Substitutions in a Helical Minibinder Against a DUF4783 Protein

The target is a DUF4783 domain-containing protein from Bacteroidales: MYNFLKITCLLLPLLVCGRLSAQSQNPERLDVFTPISKYIVSGDAECLSAWFDENLDLSVIAQEGNASRNQAKRIIKAFFSSYTPRDFTITHTAEKANMKYALGNLSAGGENFTVTIFITTKGDGYKIQQFKIEKM

The starting binder is a 70-residue minibinder: DRLRRRFIIKALLKAYRSLARFLKRKAEEFEESDDPGDREEYRRFARDAREILEEFREFIRREEERFRRD

Backbone model:
């Protein structure tokens, strides 16, 4: 059940994303940061957490530490409840082999945040290994 | 306007250092393993991590140059 939900969350955003890369007229390929961005701007901690590894390096407003996927989900859900997302824009990405990195700007709750997302390939999918939200 | 640019660069440098610390911790976890497969994975990880960090640093350099020209 859990694995099917994870696979569905990964595949479903790719299929239903109508704005695949707002900055591109010709999407070259599906990008893992597109569905992740959608979940961030919609405040969807459930679907976002499906991308988390079993344990990840989490930081939300200077509260740093290793967190389990479920603990990270709860912390992120609390953040989205306190700071309702309005806009999220990826400003930079980089990738090499099995690693992907993105930097983005989040507007939420009248505040601006920098979001850092680090992803690696693990098994047959992508997993977020570091997720950080820092106040600007 | 100049103050806003300083905040942006400061945030980017903080994110770079945080990513570098995280990648260092992950490399140490691989290094501590006695499994031969983990040693090969460590070498691959360390190479890829260096390249990602170099790309991030180059991005910051480009942003600094852009702000100086404005």
């Amino acid at each position: 059940m859990y694995n099917f939900l994870k696979i569905t969350c990964l595949l479903l955003p790719l299929l239903v994303c109508g704005r695949l890369s707002a900055q591109s007229q010709n999407p070259e390929r599906l990008d893992v940061f597109t569905p992740i961005s959608k979940y961030i701007v919609s405040g969807d901690a459930e679907c976002l957490s499906a991308w988390f590894d079993e344990n990840l390096d989490l930081s939300v407003i200077a509260q740093e530490g290793n967190a389990s996927r479920n603990q990270a989900k709860r912390i992120i859900k609390a953040f989205f409840s306190s700071y309702t997302p309005r806009d999220f824009t990826i400003t930079h990405t980089a990738e090499k082999a099995n690693m992907k990195y993105a930097l983005g700007n989040l507007s939420a709750g009248g505040e601006n945040f920098t979001v850092t997302i680090f992803i690696t390939t693990k098994g047959d999918g992508y997993k977020i290994q570091q997720f950080k939200i820092e106040k600007m | 306007d100049r103050l806003r640019r300083r905040f942006i660069i400061k945030a980017l440098l903080k994110a770079y250092r945080s990513l570098a610390r995280f990648l260092k911790r992950k490399a140490e976890e691989f290094e501590e393993s006695d499994d031969p497969g983990d040693r090969e994975e460590y070498r691959r990880f360390a190479r890829d991590a260096r390249e990602i960090l170099e790309e991030f640093r180059e991005f910051i350099r480009r942003e600094e140059e852009r702000f100086r020209r404005d």

The site lies mainly on the target's strands, where Met99, Tyr101, Leu103 and Phe118 offer hydrophobic surface, bordered by Asp57, Lys96, Lys132 and Glu134. Two binder helices lie against it. Plausible as they may seem, all structures and binding effects here are computed, not measured. Each mutant is built on the incumbent, the best design so far, and compared with it. Substituted residues are always the binder's, and the partners they touch are the target's.

1. We begin with Ile8→Arg, in the first helix, where isoleucine has no steady contact with the target. In simulations of the complex, this mutant is predicted to bind more favorably than the starting design, and it becomes the incumbent. The arginine only grazes the target's Met136, too little to explain the gain.

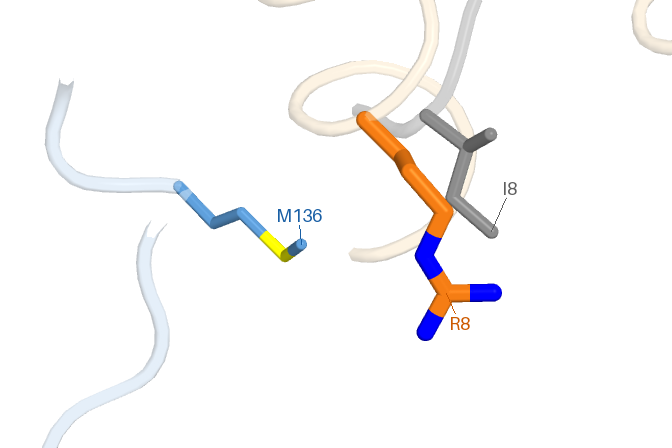
Ile8→Arg near Met136, with the old side chain in gray, the new one in orange and target residues in blue. Only one of the repeated predictions is pictured each time, with dashes for its possible hydrogen bonds; the text counts only contacts that most of the models share.

2. Arg44→Lys/Phe45→Leu/Phe56→Val changes the second helix, where Arg44 brushes Asn98, Phe45 rests on Met99, and Phe56 lies against Tyr101 and Leu103. With these substitutions, binding is expected to fall sharply. Lys44 still brushes Asn98, and Leu45 meets Asn98, Met99 and Thr120, but Val56 has no steady partner. The binder shifts, and its Ser18 loses its hydrogen bonds to the target's Gln130. Valine may be too short, though the three effects cannot be separated.

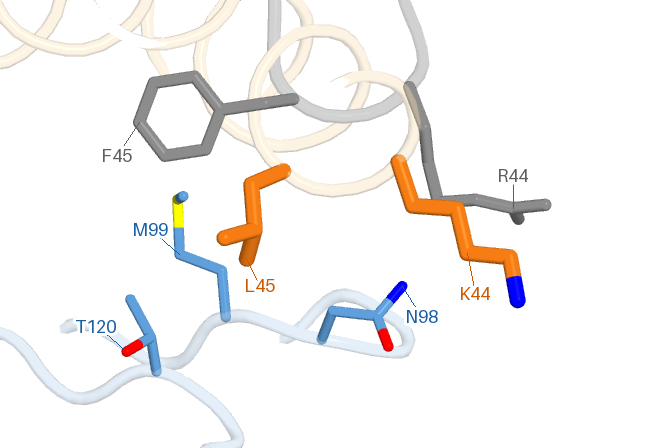
Phe45→Leu and Arg44→Lys with the target's Asn98, Met99 and Thr120.

3. Now consider Phe22→Thr/Asp48→Arg/Phe56→Leu. Phe22, in the first helix, sits against Asp57, Phe118, Gln129 and Gln130; Asp48 touches Lys96 and Met99; Phe56 covers Tyr101 and Leu103. The prediction is much looser binding than the incumbent's. No reliable bound arrangement emerges. Removing two aromatic rings and putting a positive charge beside the target's Lys96 could each contribute.

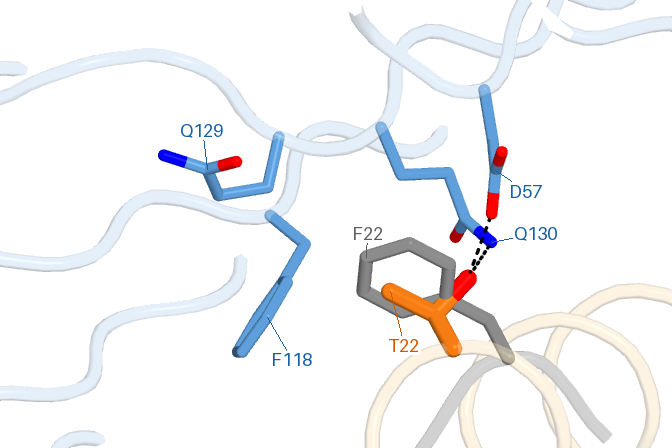
Phe22→Thr with the target's Asp57, Phe118, Gln129 and Gln130.

4. Phe59→Leu replaces a second-helix ring that contacts His92 and Leu103. It leaves a weaker predicted binder. Leucine keeps His92 but loses Leu103, suggesting that it takes a ring to span both. The binder's Arg21 also comes close to the target's Lys132, a potentially repulsive pairing.

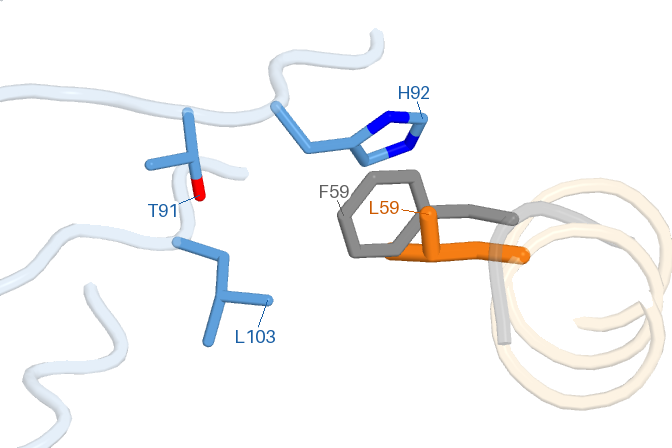
Phe59→Leu with the target's Thr91, His92 and Leu103.

5. In Leu19→Ala/Asp48→Lys/Phe56→Ile, the first-helix Leu19 starts against Tyr101 and Phe118, Asp48 against Lys96 and Met99, and Phe56 against Tyr101 and Leu103. If these substitutions are made, the target is expected to find the binder a far looser partner. The complex cannot be modelled with confidence. As in mutant 3, lost hydrophobic bulk and a reversed charge at 48 are both suspects.

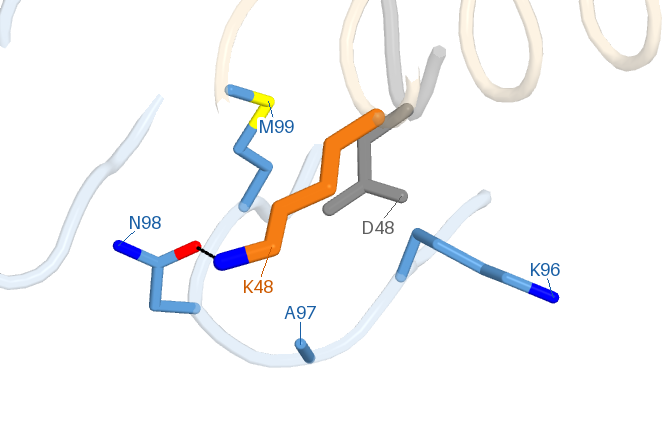
Asp48→Lys with the target's Lys96, Ala97, Asn98 and Met99.

6. Glu55→Tyr replaces a second-helix glutamate that, in the incumbent, forms a salt bridge with Lys96. Predicted binding afterwards is much weaker. Tyrosine leans on Ala94, the bridge is gone, and the binder's Ser18 loses its hydrogen bonds to the target's Gln130. A bulky, neutral ring may fit poorly here and unsettle the other helix.

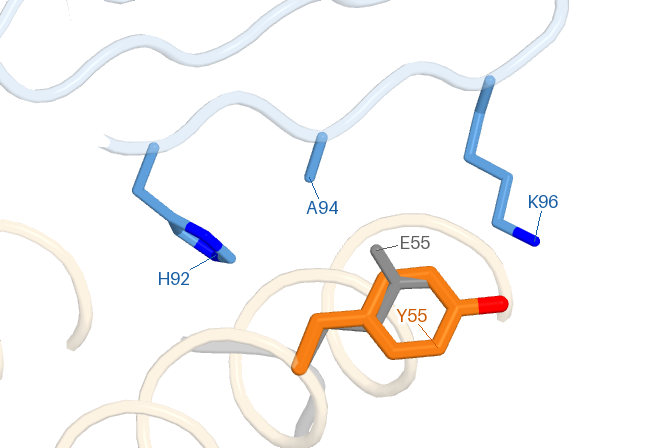
Glu55→Tyr with the target's His92, Ala94 and Lys96.

7. Leu19→Met/Arg25→Lys/Phe56→Leu preserves the broad character of each side chain. Leu19 touches Tyr101 and Phe118, Arg25 pairs with Asp57, and Phe56 touches Tyr101 and Leu103. In simulations with the target, this mutant is predicted to bind less favorably than the incumbent. Met19 keeps both partners, but Lys25 drops the salt bridge and Leu56 holds only Tyr101. Similar chemistry, it seems, need not provide the same reach.

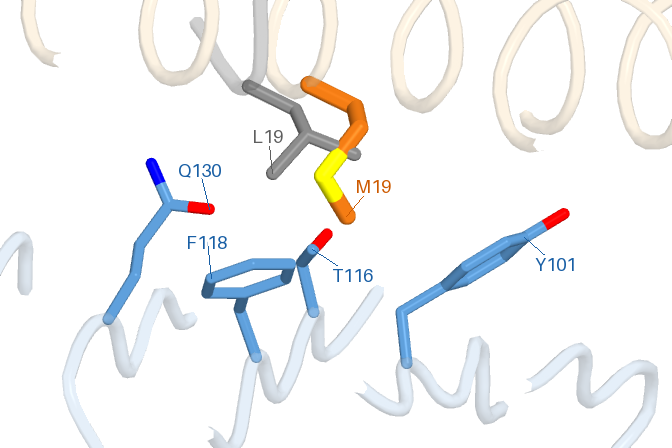
Leu19→Met with the target's Tyr101, Thr116, Phe118 and Gln130.

8. Phe22→Lys puts a charge where a ring meets Asp57, Phe118, Gln129 and Gln130. Binding is expected to decrease relative to the incumbent. Lysine forms a salt bridge with Asp57 and keeps Phe118 and Gln129, but loses Gln130. The charge pair apparently cannot make up for a broad aromatic face.

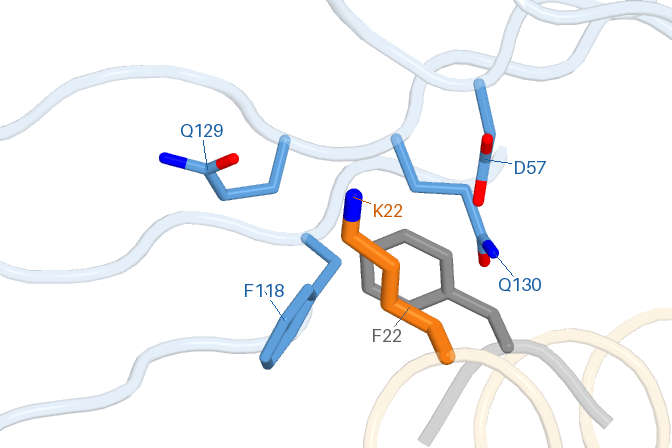
Phe22→Lys with the target's Asp57, Phe118, Gln129 and Gln130.

9. Glu55→Asp shortens the acid that pairs with Lys96 by one carbon. The prediction is much tighter binding, and this mutant becomes the incumbent. Aspartate gives up the salt bridge, hydrogen-bonds to His92 and Tyr101, and rests against Ala94. The shorter chain probably holds its carboxylate just where those two polar rings can reach it. Elsewhere, the binder's Phe7, Ala15 and Ala49 gain contacts, while its Leu19 leaves the target's Tyr101.

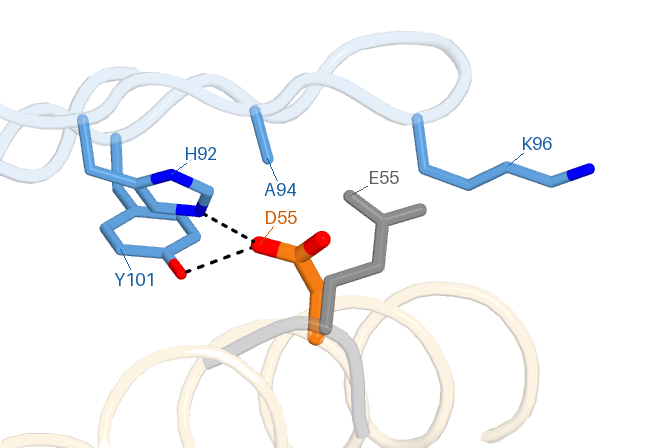
Glu55→Asp with the target's His92, Ala94, Lys96 and Tyr101.

10. Leu19→Phe enlarges a side chain now resting on Phe118 alone. It leaves a much weaker binder in the prediction. The ring touches Phe118 and Gln130, while the binder's Asp55 loses contact with the target's Ala94. Extra bulk may disturb how the helices sit, though the contacts explain little of so large a drop.

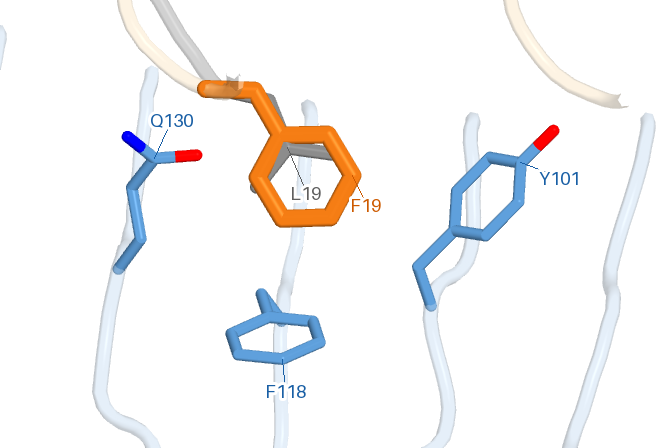
Leu19→Phe with the target's Tyr101, Phe118 and Gln130.

11. Phe7→Arg/Asp48→Asn/Ile52→Leu involves both helices. Phe7 lies on Met136, Asp48 on Lys96 and Met99, and Ile52 on Glu95, Lys96, Met99 and Tyr101. The target is predicted to find this an essentially unchanged partner, so the incumbent stays. All those contacts survive, and Leu52 adds Ala94. These positions seem tolerant of such replacements, unless opposing effects cancel.

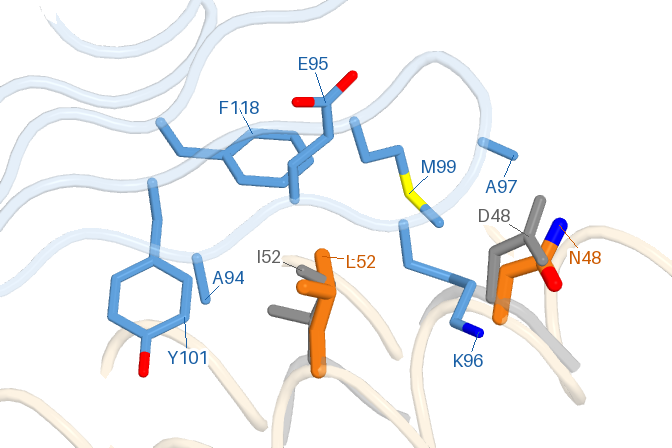
Ile52→Leu and Asp48→Asn with target residues including Ala94, Lys96, Met99 and Tyr101.

12. Ala15→Tyr/Leu19→Trp/Ala49→Arg enlarges three residues that touch Lys132, Phe118 and Met99, respectively. Computed binding after these substitutions is far weaker. The model finds no convincing placement for the binder. Crowding is a reasonable guess, but we cannot assign it to one position.

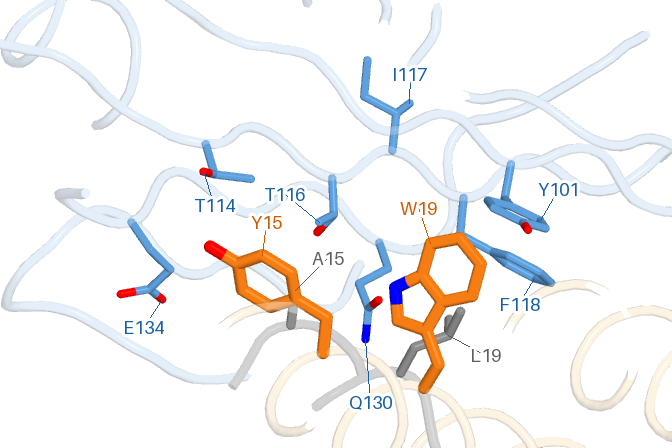
Leu19→Trp and Ala15→Tyr with target residues including Tyr101, Thr116, Phe118 and Glu134.

13. Phe22→His puts a smaller, polar ring in place of the one against Asp57, Phe118, Gln129 and Gln130. In simulations, the mutant is predicted to bind less favorably than the incumbent. Histidine hydrogen-bonds to Asp57 and keeps Phe118 and Gln129 but, like lysine, loses Gln130. Both results suggest that hydrophobic coverage matters more here than a polar bond.

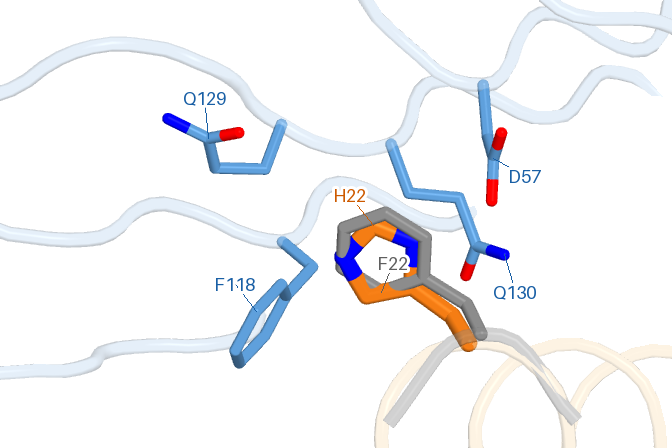
Phe22→His with the target's Asp57, Phe118, Gln129 and Gln130.

14. Arg62→His alters a second-helix residue that only skims His92. Binding is expected to stay about level, and the incumbent remains. The new histidine has no lasting contact, so this peripheral position probably contributes little with either residue.

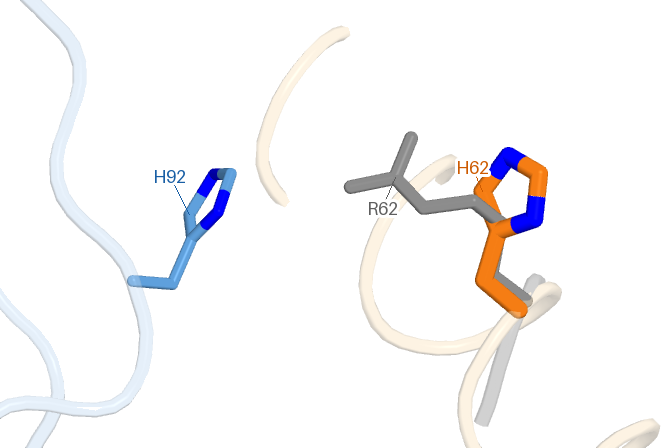
Arg62→His near the target's His92.

15. In Leu19→Ala/Arg25→Asp/Phe59→Ala, the old residues supply contact with Phe118, a salt bridge to Asp57, and contact with His92 and Leu103, respectively. The predicted result is far looser binding. Ala19 touches Tyr101 instead, Asp25 finds no partner, and Ala59 scarcely reaches His92. The binder shifts, breaking the bridge from its Lys14 to the target's Glu134. Lost packing and an acid near the target's Asp57 may both contribute.

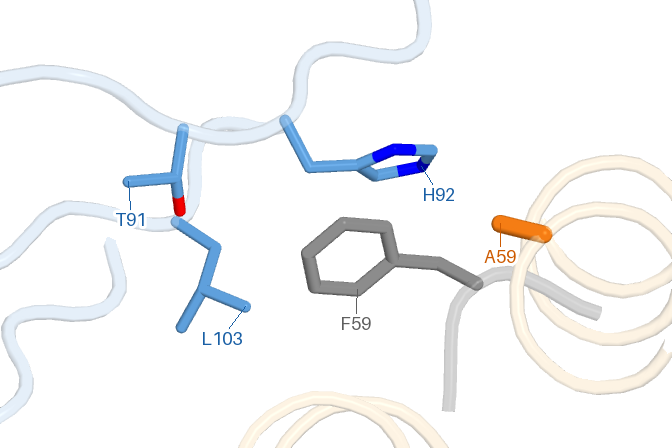
Phe59→Ala with the target's Thr91, His92 and Leu103.

16. Next comes Phe7→Arg/Leu13→Ala/Phe59→Tyr. Phe7 rests on Met136, Leu13 has no steady target contact, and Phe59 spans His92 and Leu103. These substitutions leave a stronger predicted binder, and all three pass into the incumbent. Arg7 keeps Met136, and Ala13 stays clear of the target. Tyr59 keeps both partners and adds a hydrogen bond to Thr91, while the binder's Arg8 gains hydrogen bonds to the target's Thr91 and Asn105. This polar network may explain the gain, but no substitution is isolated.

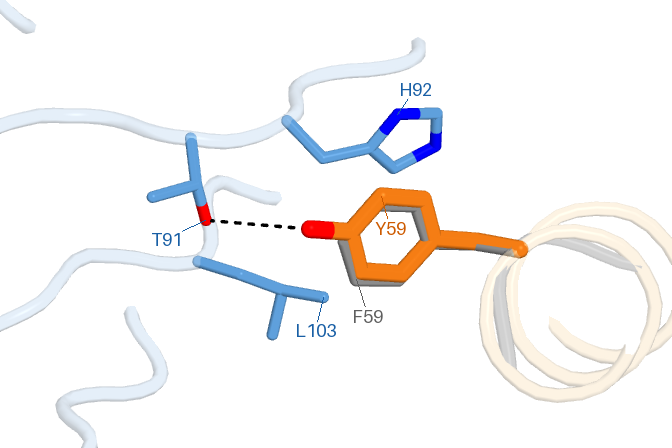
Phe59→Tyr with the target's Thr91, His92 and Leu103.

17. In Ala15→Lys/Arg44→Gln/Glu51→Arg, Ala15 begins against Lys132, Arg44 brushes Asn98, and Glu51 forms a salt bridge with Lys96. The target is expected to find this a much looser partner. Lys15 hydrogen-bonds to Thr114 and Thr116 and pairs with Glu134, while Gln44 grazes Ala97. Arg51 still touches Lys96, now with a like charge, and the binder's Arg7 and Arg8 leave the target's Met136. Repulsion and displacement plausibly outweigh the new bonds.

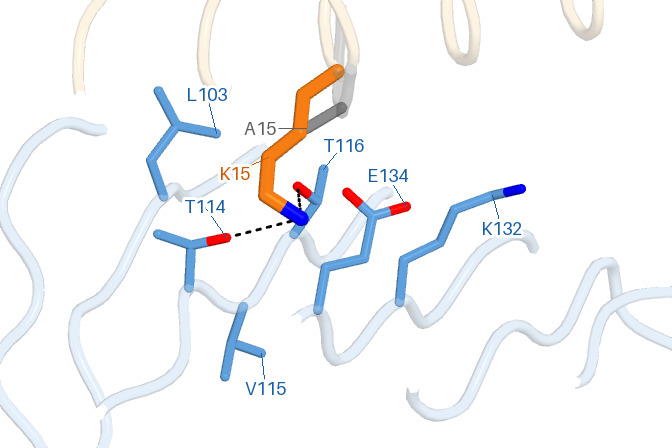
Ala15→Lys with target residues including Thr114, Thr116, Lys132 and Glu134.

18. Consider Lys14→Arg/Asp48→Asn/Phe56→Trp. Lys14 pairs with Glu134, Asp48 touches Lys96 and Met99, and Phe56 lies on Tyr101 and Leu103, its backbone hydrogen-bonding to Tyr101. Modelled binding afterwards is much weaker. Arg14 and Asn48 keep their partners; Trp56 keeps the packing and adds Thr116 but lacks the hydrogen bond. Since Asn48 appeared in the neutral mutant 11, suspicion falls more on the oversized tryptophan or on Arg14.

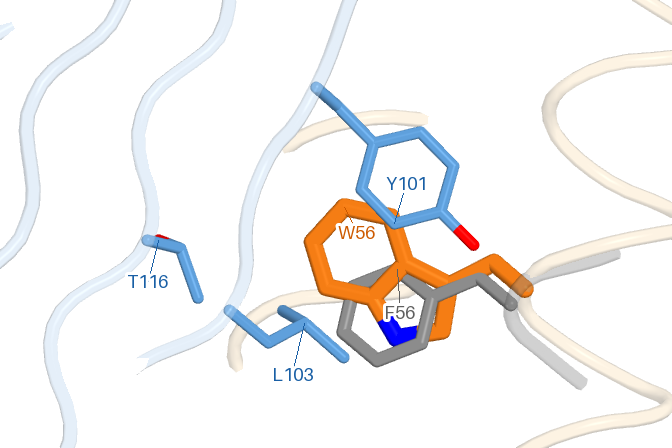
Phe56→Trp with the target's Tyr101, Leu103 and Thr116.

19. Leu19→Phe returns on the updated incumbent, where leucine still rests on Phe118. In simulations, this mutant is predicted to bind less favorably. The ring contacts Tyr101 and Phe118, but the binder's Ser18 loses its backbone hydrogen bond to the target's Gln130. In both backgrounds, then, phenylalanine seems too bulky to sit here without disturbing other contacts.

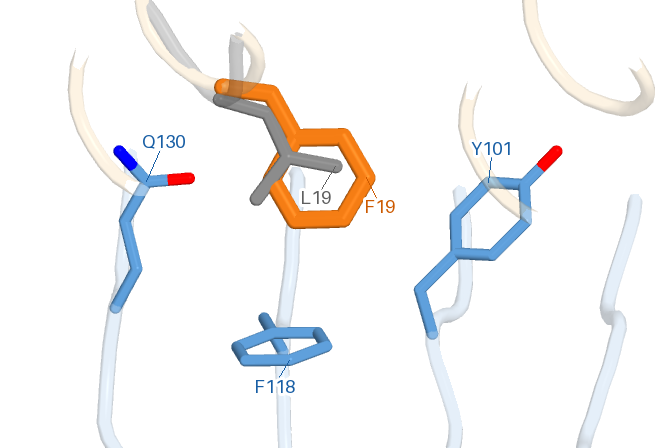
Leu19→Phe with the target's Tyr101, Phe118 and Gln130.

The best design overall is mutant 16, which carries Phe7→Arg/Ile8→Arg/Leu13→Ala/Glu55→Asp/Phe59→Tyr. It has a confidently modelled interface and is predicted to bind far better than the starting design.

Its sequence is: DRLRRRRRIKALAKAYRSLARFLKRKAEEFEESDDPGDREEYRRFARDAREILEDFREYIRREEERFRRD

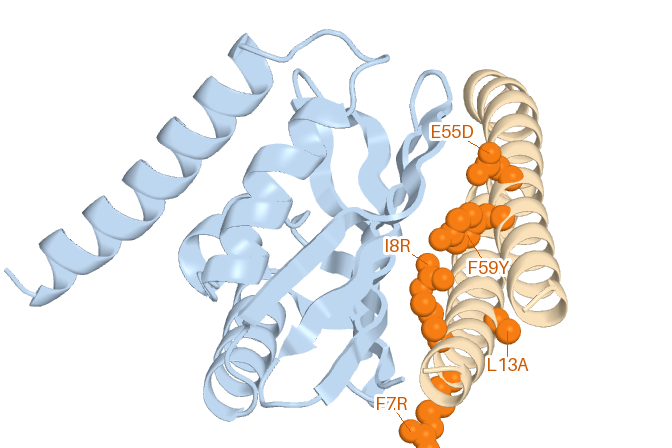
The final complex, with the target in pale blue, the binder in pale orange and side chains that differ from the start as orange spheres.

So what does this target want? The predictions favor a closely fitted hydrophobic center: the binder's Leu19 and Phe22 on the target's Phe118, isoleucine or leucine at binder position 52 against the target's Met99 and Tyr101, and the binder's Phe56 on the target's Tyr101 and Leu103. The clearest single gain comes from a short acid at binder position 55, hydrogen-bonded to the target's His92 and Tyr101. Position 59 favors an aromatic ring, with tyrosine also reaching the target's Thr91. Around this center, the best design pairs its Lys14, Arg21, Arg25 and Glu51 with the target's Glu134, Glu64, Asp57 and Lys96, respectively, and hydrogen-bonds its Arg8 to the target's Thr91 and Asn105 and its Ser18 to the target's Gln130.

On the binder, the predictions argue against a ring at 19 or 55, lysine or histidine at 22, and leucine at 59. Less certainly, because these substitutions come in groups, they disfavor resizing 56, enlarging 15, or placing positive charge at 48 or 51, beside the target's Lys96.